Antibody design against a bacterial OmpA-like domain

The target was an OmpA-like domain-containing protein from bacteria: MAVDANGCPLVEEIRAELVLEGVTFASGKAELKSESFAVLDRVATSLIAWPLVEIEIQGHTDSTGGAEMNRQLSARRAEAVRDYLMLKGVAGHRMTAVGYGEDDPIANNNTREGRAMNRRVALVRMDKTE

The starting antibody Fv, numbered sequentially along each chain, was: VH: QVQLKESGPGLVAPSQSLSITCTVSGFSLSDYYVNWIRQPPGKGLEWLGMILPYGLTGYNSALKSRLSITKDNSKSQVFLKMNSLQTDDTARYYCARSETGKGRETIIAYWGQGTLVTVSA VL: DIQMTQTTSSLSASLGDRVTISCRASHDIENFLNWYQQKPDGTLKLLIYYANKLYSGVPSRFSGSGSGTDYSLTISNLEQEDVATYFCQQSLRVPYTFGGGTKLEIK

In silico complex, binder last:
């Protein structure tokens, strides 16, 4: 593993839980928008540099719309992220894609700001939960 | 019943472009990965690339500048385009569906019959 | 990229024989290794996945073994229908890569 002059890794290990800032999709779809690629490229670089890391890729929505629709949309979005990382050279078995729909909010769905916080993709480390 | 069938031009001149169509049945292109693999006569298999359910594509880096894979979900068709053909692009071209097994294994279980493309002056 | 090597390009055996085909990866592929059979007409079929798991509908005389960088396909009780070329393929990461193939013929 490459290190700087102080012996610290040049590429940071993904934290136990990480909300991905800047990963966006076309409205109502699982198609990644191109502004997402820089963030996801950094995630791929980290996963390659730290080969023992395994993650769950979690899709989340706000409470707008139907719950089943939101589970399906969030699952497809998580899968799109996994597929992108796989194409960047991350071994597919290291990544599990799961859609949580609206079932795991982190903010108040009754506010615009809370709904924006709930619409997210998160990474959760699975290699240290055993 | 899952089936894939390739349809291509047969004979193409050097420096021209190749277009091959893979027509699928028994599954939706929005649910599965489709790969392109080729085999030059008397030689082994070379993975060319794939198209994923949500539209992302990946390509063999040696050929990336010359390849384009697209699809039309409503027609159940996947398209391979290869530019700047040379005689060593002569091969049987296969489309194949891959899927993840129960243990997160990726397998290429369903193959088309392949179509021969000859690149000759 | 991960290179896959099958050093034996062709193999002759008799009906009823037990044959073993070898495959080596340039990197540890963590058992993400598949075996394919290509019949003389060009038809491809998956035989074994994840190094040693038999794909649905494949006769039990086919088996896979190995780990790390070294893998094998074994055909017990060789039958005439087994005349084919056998390819290993790593599925750990893209680009997926294949061995050069081992052509099996019956004496």
């Amino acid at each position: 593993m490459a290190v700087d002059a102080n012996g610290c890794p040049l590429v940071e290990e993904i934290r136990a839980e990480l909300v991905l800032e800047g990963v966006t999709f076309a409205s109502g779809k699982a198609e990644l928008k191109s502004e997402s690629f820089a963030v996801l490229d950094r995630v791929a670089t980290s996963l390659i540099a730290w080969p023992l890391v395994e993650i769950e890729i979690q899709g989340h929505t706000d409470s707008t719309g139907g719950a089943e629709m939101n589970r399906q949309l969030s699952a497809r979005r998580a899968e799109a992220v996994r597929d992108y990382l796989m194409l960047k050279g991350v071994a597919g078995h290291r990544m599990t894609a799961v859609g949580y729909g609206e079932d795991d909010p982190i903010a108040n769905n009754n506010t615009r700001e809370g709904r924006a916080m709930n619409r997210r993709v998160a990474l959760v480390r699975m290699d240290k939960t055993e | 019943q899952v089936q894939l069938k390739e349809s291509g031009p047969g004979l193409v001149a050097p420096s021209q472009s190749l277009s091959i169509t893979c027509t699928v049945s028994g599954f939706s292109l929005s649910d599965y990965y489709v790969n392109w693999i080729r085999q030059p006569p008397g030689k082994g298999l070379e993975w060319l690339g794939m198209i994923l359910p949500y539209g992302l594509t990946g390509y063999n880096s040696a050929l990336k500048s010359r390849l384009s894979i697209t699809k039309d979900n409503s027609k159940s068709q996947v398209f391979l385009k290869m530019n700047s053909l040379q005689t060593d692009d002569t091969a049987r071209y296969y489309c194949a569906r891959s899927e993840t097994g129960k243990g997160r294994e990726t397998i290429i279980a369903y193959w088309g019959q392949g179509t021969l493309v000859t690149v000759s002056a | 990229d991960i290179q896959m090597t099958q050093t034996t390009s062709s193999l002759s055996a008799s009906l009823g024989d037990r044959v073993t085909i070898s495959c080596r990866a340039s990197h540890d592929i963590e058992n993400f290794l598949n075996w394919y059979q290509q019949k003389p007409d060009g038809t491809l079929k998956l035989l074994i996945y994840y190094a040693n798991k038999l794909y649905s509908g494949v006769p039990s005389r086919f088996s896979g073994s190995g780990s790390g960088t070294d893998y094998s396909l074994t055909i017990s009780n060789l039958e005439q229908e087994d005349v084919a070329t056998y390819f290993c393929q790593q599925s750990l990461r893209v680009p997926y890569t294949f061995g050069g193939g081992t052509k099996l013929e019956i004496k």

All structures and binding outcomes here were predicted by computation, and none was measured in an assay.

1. Heavy-chain G58N + R104L was expected to be a much weaker binder than the starting design. Heavy-chain G58, in CDR-H2, had only grazed target L87, while R104, in CDR-H3, had lain against target H93 and hydrogen-bonded to its backbone. Leucine cannot make that side-chain bond, and asparagine adds bulk where glycine has almost none. Either might have mattered, but the model found no reliable placement for the mutant. The starting design remained the incumbent, the best design so far.

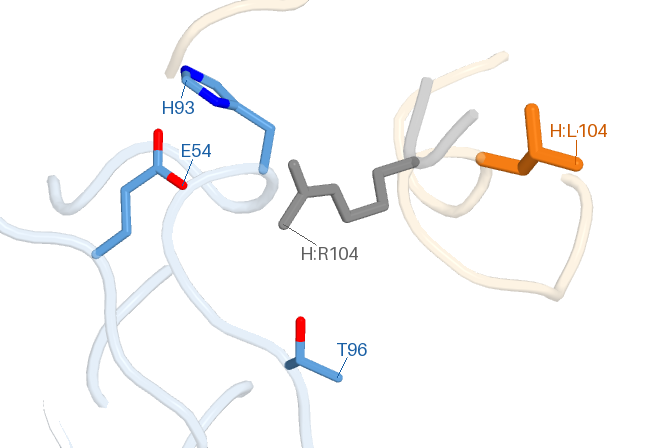
Heavy-chain R104L overlaid on the starting pose near target H93 and T96, with the old side chain gray, the new one orange and target residues blue. Here and below, any dashes link polar atoms that lie close in one sampled model; the discussion ignores those that don't recur across predictions.

2. With light-chain E30R, the modelled interaction got stronger. The glutamate in CDR-L1 had hydrogen-bonded to target H93. Arginine kept a hydrogen bond there and also packed against the histidine. Its long chain and flat guanidinium group are well suited to lying along a ring, so the added packing was a plausible source of the gain. This mutant became the incumbent.

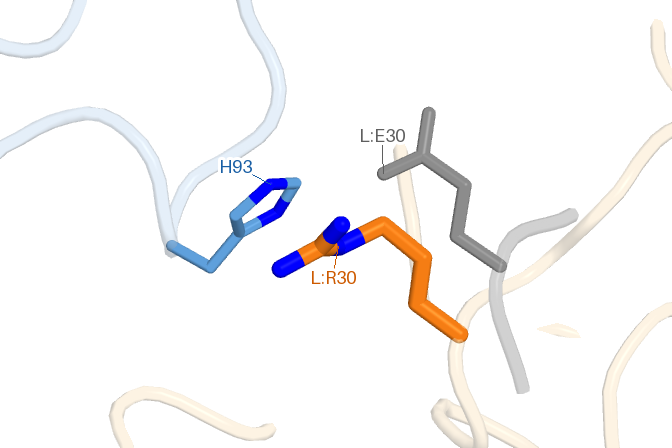
Light-chain E30R beside target H93.

3. Heavy-chain T100E + G103K + T106F was expected to help. None of the three original CDR-H3 residues had made lasting contact with the target. Heavy-chain E100 now formed a salt bridge with target R82, although it also came near the like-charged target E79. Heavy-chain K103 just brushed target H93, and F106 made no lasting contact. In CDR-H2, heavy-chain L56 gained packing on target D83 and L87, whereas Y33 in CDR-H1 lost its contacts with target D83 and M86. The salt bridge was the most obvious candidate for the gain, but the changes were not tested separately. All three were carried forward.

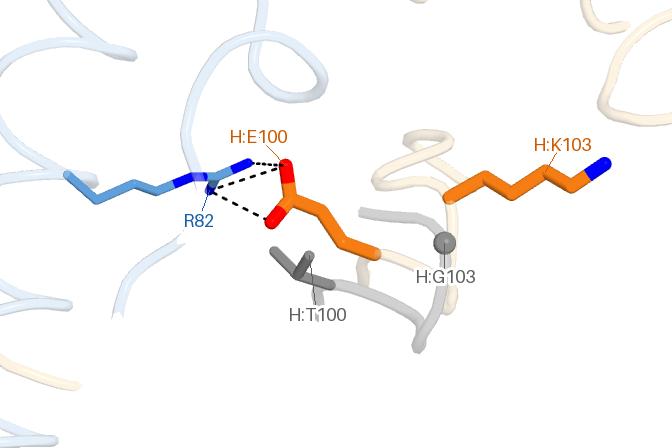
Heavy-chain T100E + G103K with target R82.

4. Heavy-chain Y54W + R104Y with light-chain F32D was far less likely to bind, by the model. In the incumbent, heavy-chain R104 formed a salt bridge with target E79 and packed on target R82, G92 and H93. Light-chain F32, in CDR-L1, also rested on that histidine, while heavy-chain Y54, in CDR-H2, only skimmed target R76. The mutant removed a positive charge, traded a packing ring for a small acid and enlarged another ring. It had no dependable pose to show which change mattered, and the incumbent stayed.

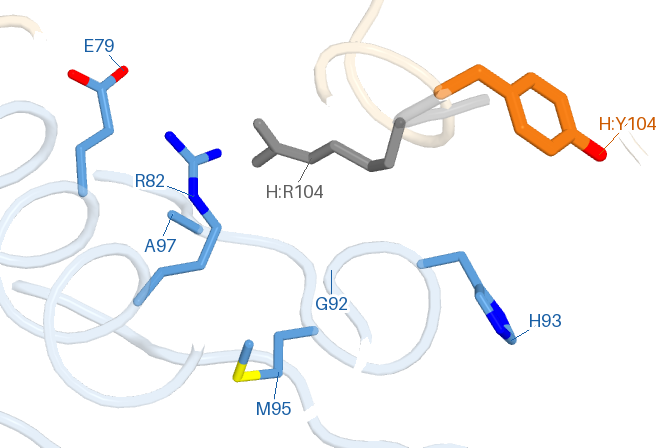
Heavy-chain R104Y with target E79, R82, G92 and H93.

5. The modelled interaction got much weaker with heavy-chain L52M and light-chain F32M. Heavy-chain M52, in CDR-H2, kept the leucine's packing on target D83 and L87 and added target M86, which heavy-chain M50 stopped touching. Light-chain M32 still packed on target H93, and heavy-chain Y54 even gained a hydrogen bond to target E79. These contacts did not explain so large a drop. A flexible methionine may have been a poor substitute for a rigid ring against the histidine, but neither change was isolated. Both were dropped.

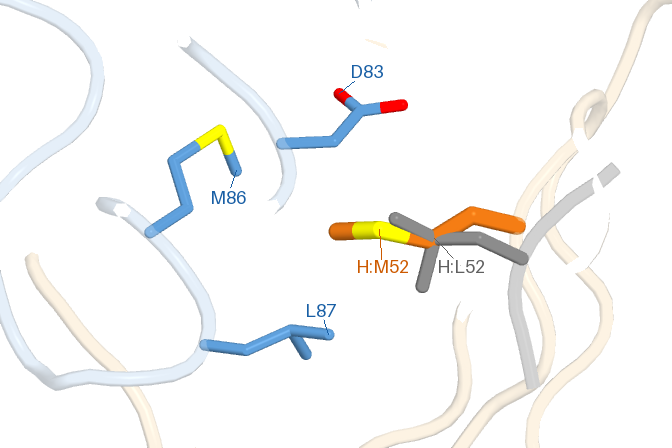
Heavy-chain L52M with target D83, M86 and L87.

6. Heavy-chain T57L + G58D with light-chain R30Q was expected to hurt badly. The two CDR-H2 positions had been just within reach of target L87, and light-chain R30 had held target H93. The mutant docked differently: heavy-chain L57 grazed target E68, D58 hydrogen-bonded to the backbone of target M69, and light-chain Q30 packed on target N110 and hydrogen-bonded to target R115. These contacts belonged to another binding mode, so they were not additions to the existing interface. The incumbent was kept.

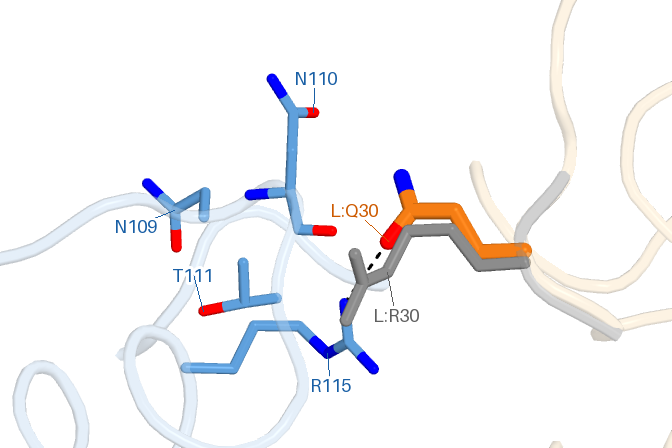
Light-chain R30Q near target N110 and R115, with the earlier binder overlaid on the mutant's pose.

7. Heavy-chain G58I + R104H with light-chain F32I was expected to be a far weaker binder. Histidine is shorter than arginine and mostly uncharged, making it an unlikely replacement in the salt bridge to target E79. The isoleucines removed an aromatic ring from target H93 and put a branched side chain where glycine had sat near target L87. The model could not place this mutant with confidence, so these remained possible causes only. None of the changes was retained.

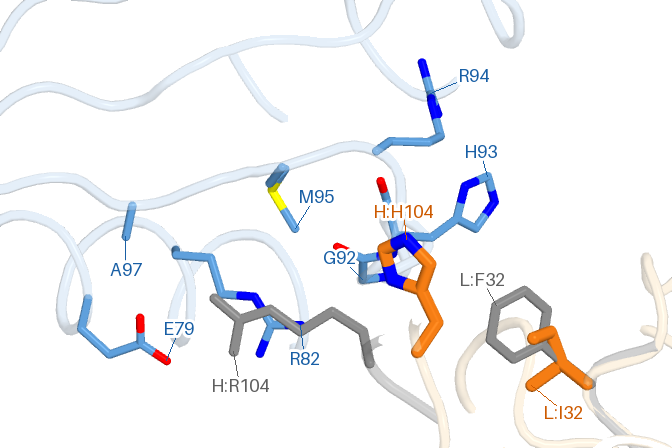
Heavy-chain R104H and light-chain F32I overlaid on the incumbent's pose, with target E79, R82, G92 and H93.

8. For heavy-chain Y54D + L56V + R104W, binding was much less likely, by the model. Heavy-chain L56 had packed on target D83, Y84 and L87 along a helix, and valine was a modest shortening. The other changes were more drastic. Aspartate brought a negative charge toward a helix face carrying target E79 and D83, and tryptophan put a bulky, neutral ring in place of the arginine paired with target E79. No trustworthy pose emerged to separate their effects, and the incumbent stood.

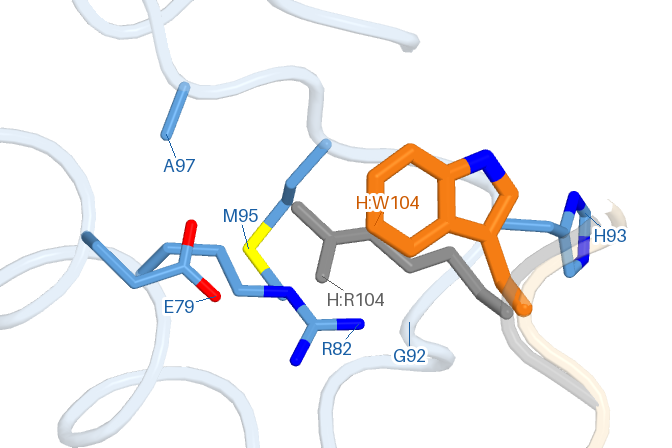
Heavy-chain R104W overlaid on the incumbent's pose, with target E79, R82, G92 and H93.

9. Heavy-chain G58R with light-chain F32I made the modelled interaction much weaker. A long, charged side chain replaced the glycine near target L87, and the phenylalanine on target H93 was lost. Again there was no credible pose. Heavy-chain R104 was intact this time, so changes at the other two positions were enough to undo the predicted complex. The mutant was set aside.

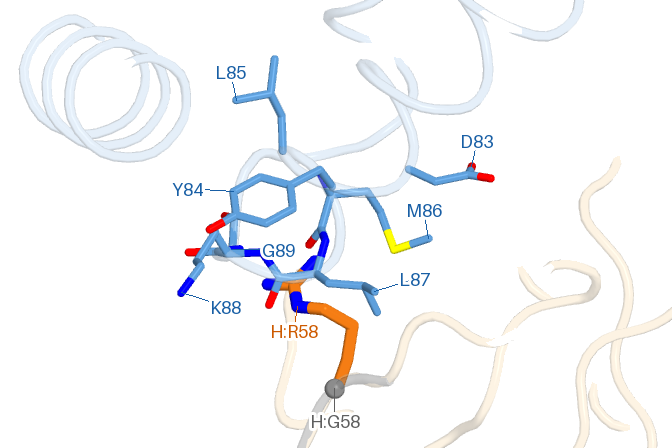
Heavy-chain G58R overlaid on the incumbent's pose, with target residues D83 to G89.

10. Heavy-chain R104K was expected to bind about as well as the incumbent. Lysine kept the packing on target G92 and H93 and still sat near the like-charged target R82. It lost the packing on that arginine and the salt bridge to target E79, while heavy-chain E100 was no longer close to that acid. This single change suggested that the salt bridge was dispensable, or that relief of the acid pairing offset its loss. Arginine was retained.

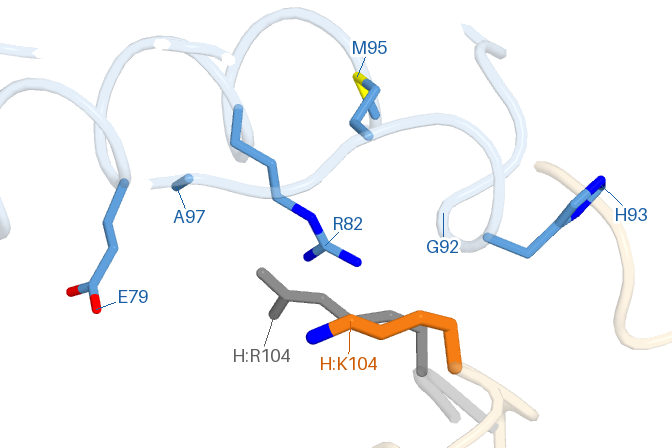
Heavy-chain R104K with target E79, R82, G92 and H93.

11. Heavy-chain Y54L + R104Y with light-chain R93I left the modelled interaction essentially unchanged. Heavy-chain L54 packed on target A80. Heavy-chain Y104 gave up the salt bridge but covered target R82, G92 and H93, and hydrogen-bonded to target T96 in a strand. Light-chain I93, in CDR-L3, kept the contact with target A91 but lost target G89, and heavy-chain M50 came away from target M86 and L87. Heavy-chain position 104 therefore seemed not to require a positive charge, and R104Y alone was unlikely to explain the fourth mutant. The incumbent did not change.

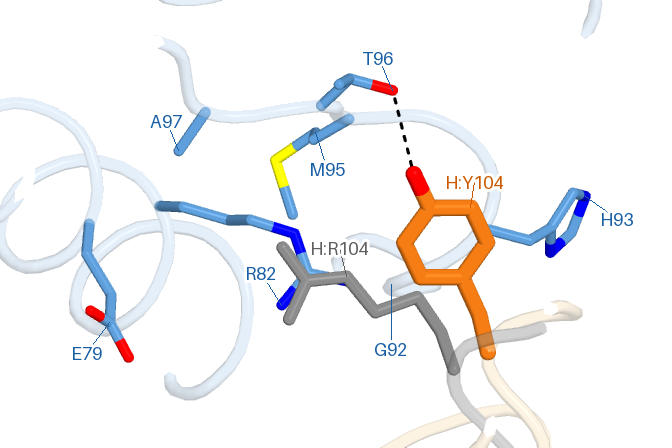
Heavy-chain R104Y with target R82, G92, H93 and T96.

12. Heavy-chain L52A + L56V was expected to be a stronger binder. Heavy-chain A52 kept target D83 but no longer reached target L87, while V56 preserved the leucine's packing on target D83, Y84 and L87. Heavy-chain Y33 recovered its hydrogen bond to target D83 and its packing on target D83 and M86. The gain came even though heavy-chain R104 lost its salt bridge and M50 lost target M86. Smaller side chains may have let the helix settle against the tyrosine, though neither change could be credited alone. This mutant became the incumbent.

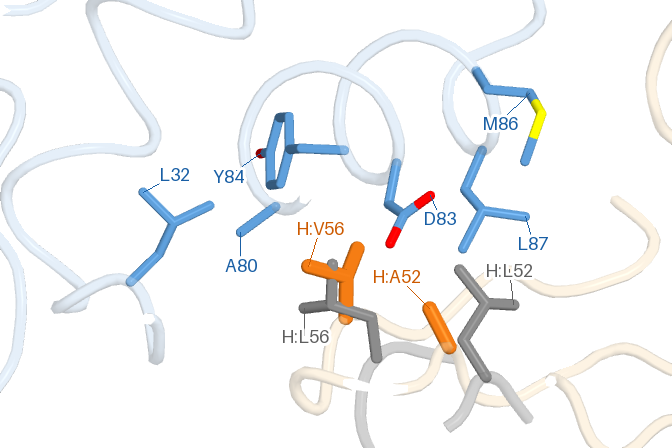
Heavy-chain L52A + L56V with target D83, Y84, M86 and L87.

13. Heavy-chain G58F was expected to hurt severely. Where glycine had scarcely met target L87, phenylalanine packed on target D83, M86 and L87. Its neighbours lost contacts with those same residues: heavy-chain A52 with target D83, Y33 with target M86, and M50 with target L87. The ring seemed to displace existing packing, a cost that a regained hydrogen bond from heavy-chain R104 to the target H93 backbone did not cover. As a lone change, it gave the clearest evidence that this position had little room. Glycine stayed.

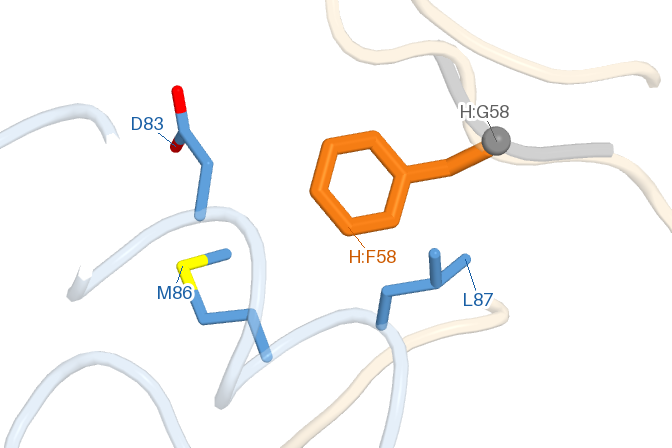
Heavy-chain G58F with target D83, M86 and L87, and the earlier binder overlaid on the mutant's pose.

14. Heavy-chain Y33G + G58D with light-chain R93K was much less likely to bind, by the model. Without its ring and hydroxyl, heavy-chain position 33 lost target D83 and M86, and light-chain K93 lost the contact with target A91. The antibody adopted another pose, in which heavy-chain D58 packed on target A91 and G92 and hydrogen-bonded to the backbone of target G92 and H93. Removing the tyrosine and filling the glycine's space could each have unsettled the fit. The incumbent was kept.

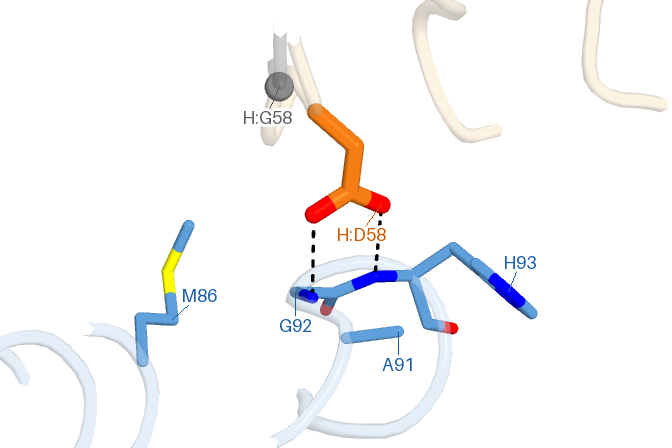
Heavy-chain G58D with target A91, G92 and H93, and the earlier binder overlaid on the mutant's pose.

The best design was the twelfth mutant, which carried heavy-chain L52A + L56V + T100E + G103K + T106F and light-chain E30R. It had a confidently predicted interface and was expected to be a much stronger binder than the starting design.

Its sequence was: VH: QVQLKESGPGLVAPSQSLSITCTVSGFSLSDYYVNWIRQPPGKGLEWLGMIAPYGVTGYNSALKSRLSITKDNSKSQVFLKMNSLQTDDTARYYCARSEEGKKREFIIAYWGQGTLVTVSA VL: DIQMTQTTSSLSASLGDRVTISCRASHDIRNFLNWYQQKPDGTLKLLIYYANKLYSGVPSRFSGSGSGTDYSLTISNLEQEDVATYFCQQSLRVPYTFGGGTKLEIK

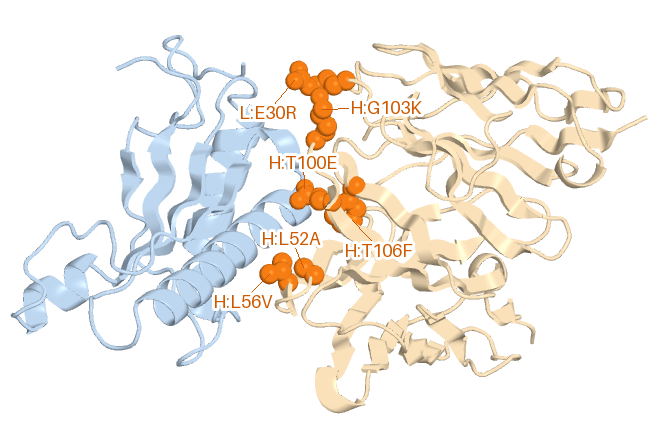
The final complex, with the target pale blue, the binder pale orange and side chains that differ from the start as orange spheres.

The predictions favored a close, uncrowded fit against the target helix bearing D83, Y84, M86 and L87. Heavy-chain Y33 supplied a ring and a hydrogen bond to target D83, and heavy-chain M50 and light-chain V94 offered nonpolar surfaces to target L87. Small nonpolar residues were preferred as a pair at heavy-chain 52 and 56. An acid at heavy-chain 100 paired with target R82, although its contribution was never isolated.

Around target H93, the predictions favored side chains long or flat enough to pack on it: arginine at light-chain 30, phenylalanine at light-chain 32, and arginine at heavy-chain 104, where lysine, or tyrosine alongside other changes, did about as well. Light-chain L92 and R93 covered the nearby target A91.

The clearest thing to avoid was a side chain at heavy-chain 58, since every mutant lacking that glycine was predicted to be far weaker, though only phenylalanine was tested alone. Replacing light-chain F32 also always coincided with a large predicted loss, but never as the sole change. New contacts were best distrusted when they displaced existing packing or came with a different pose.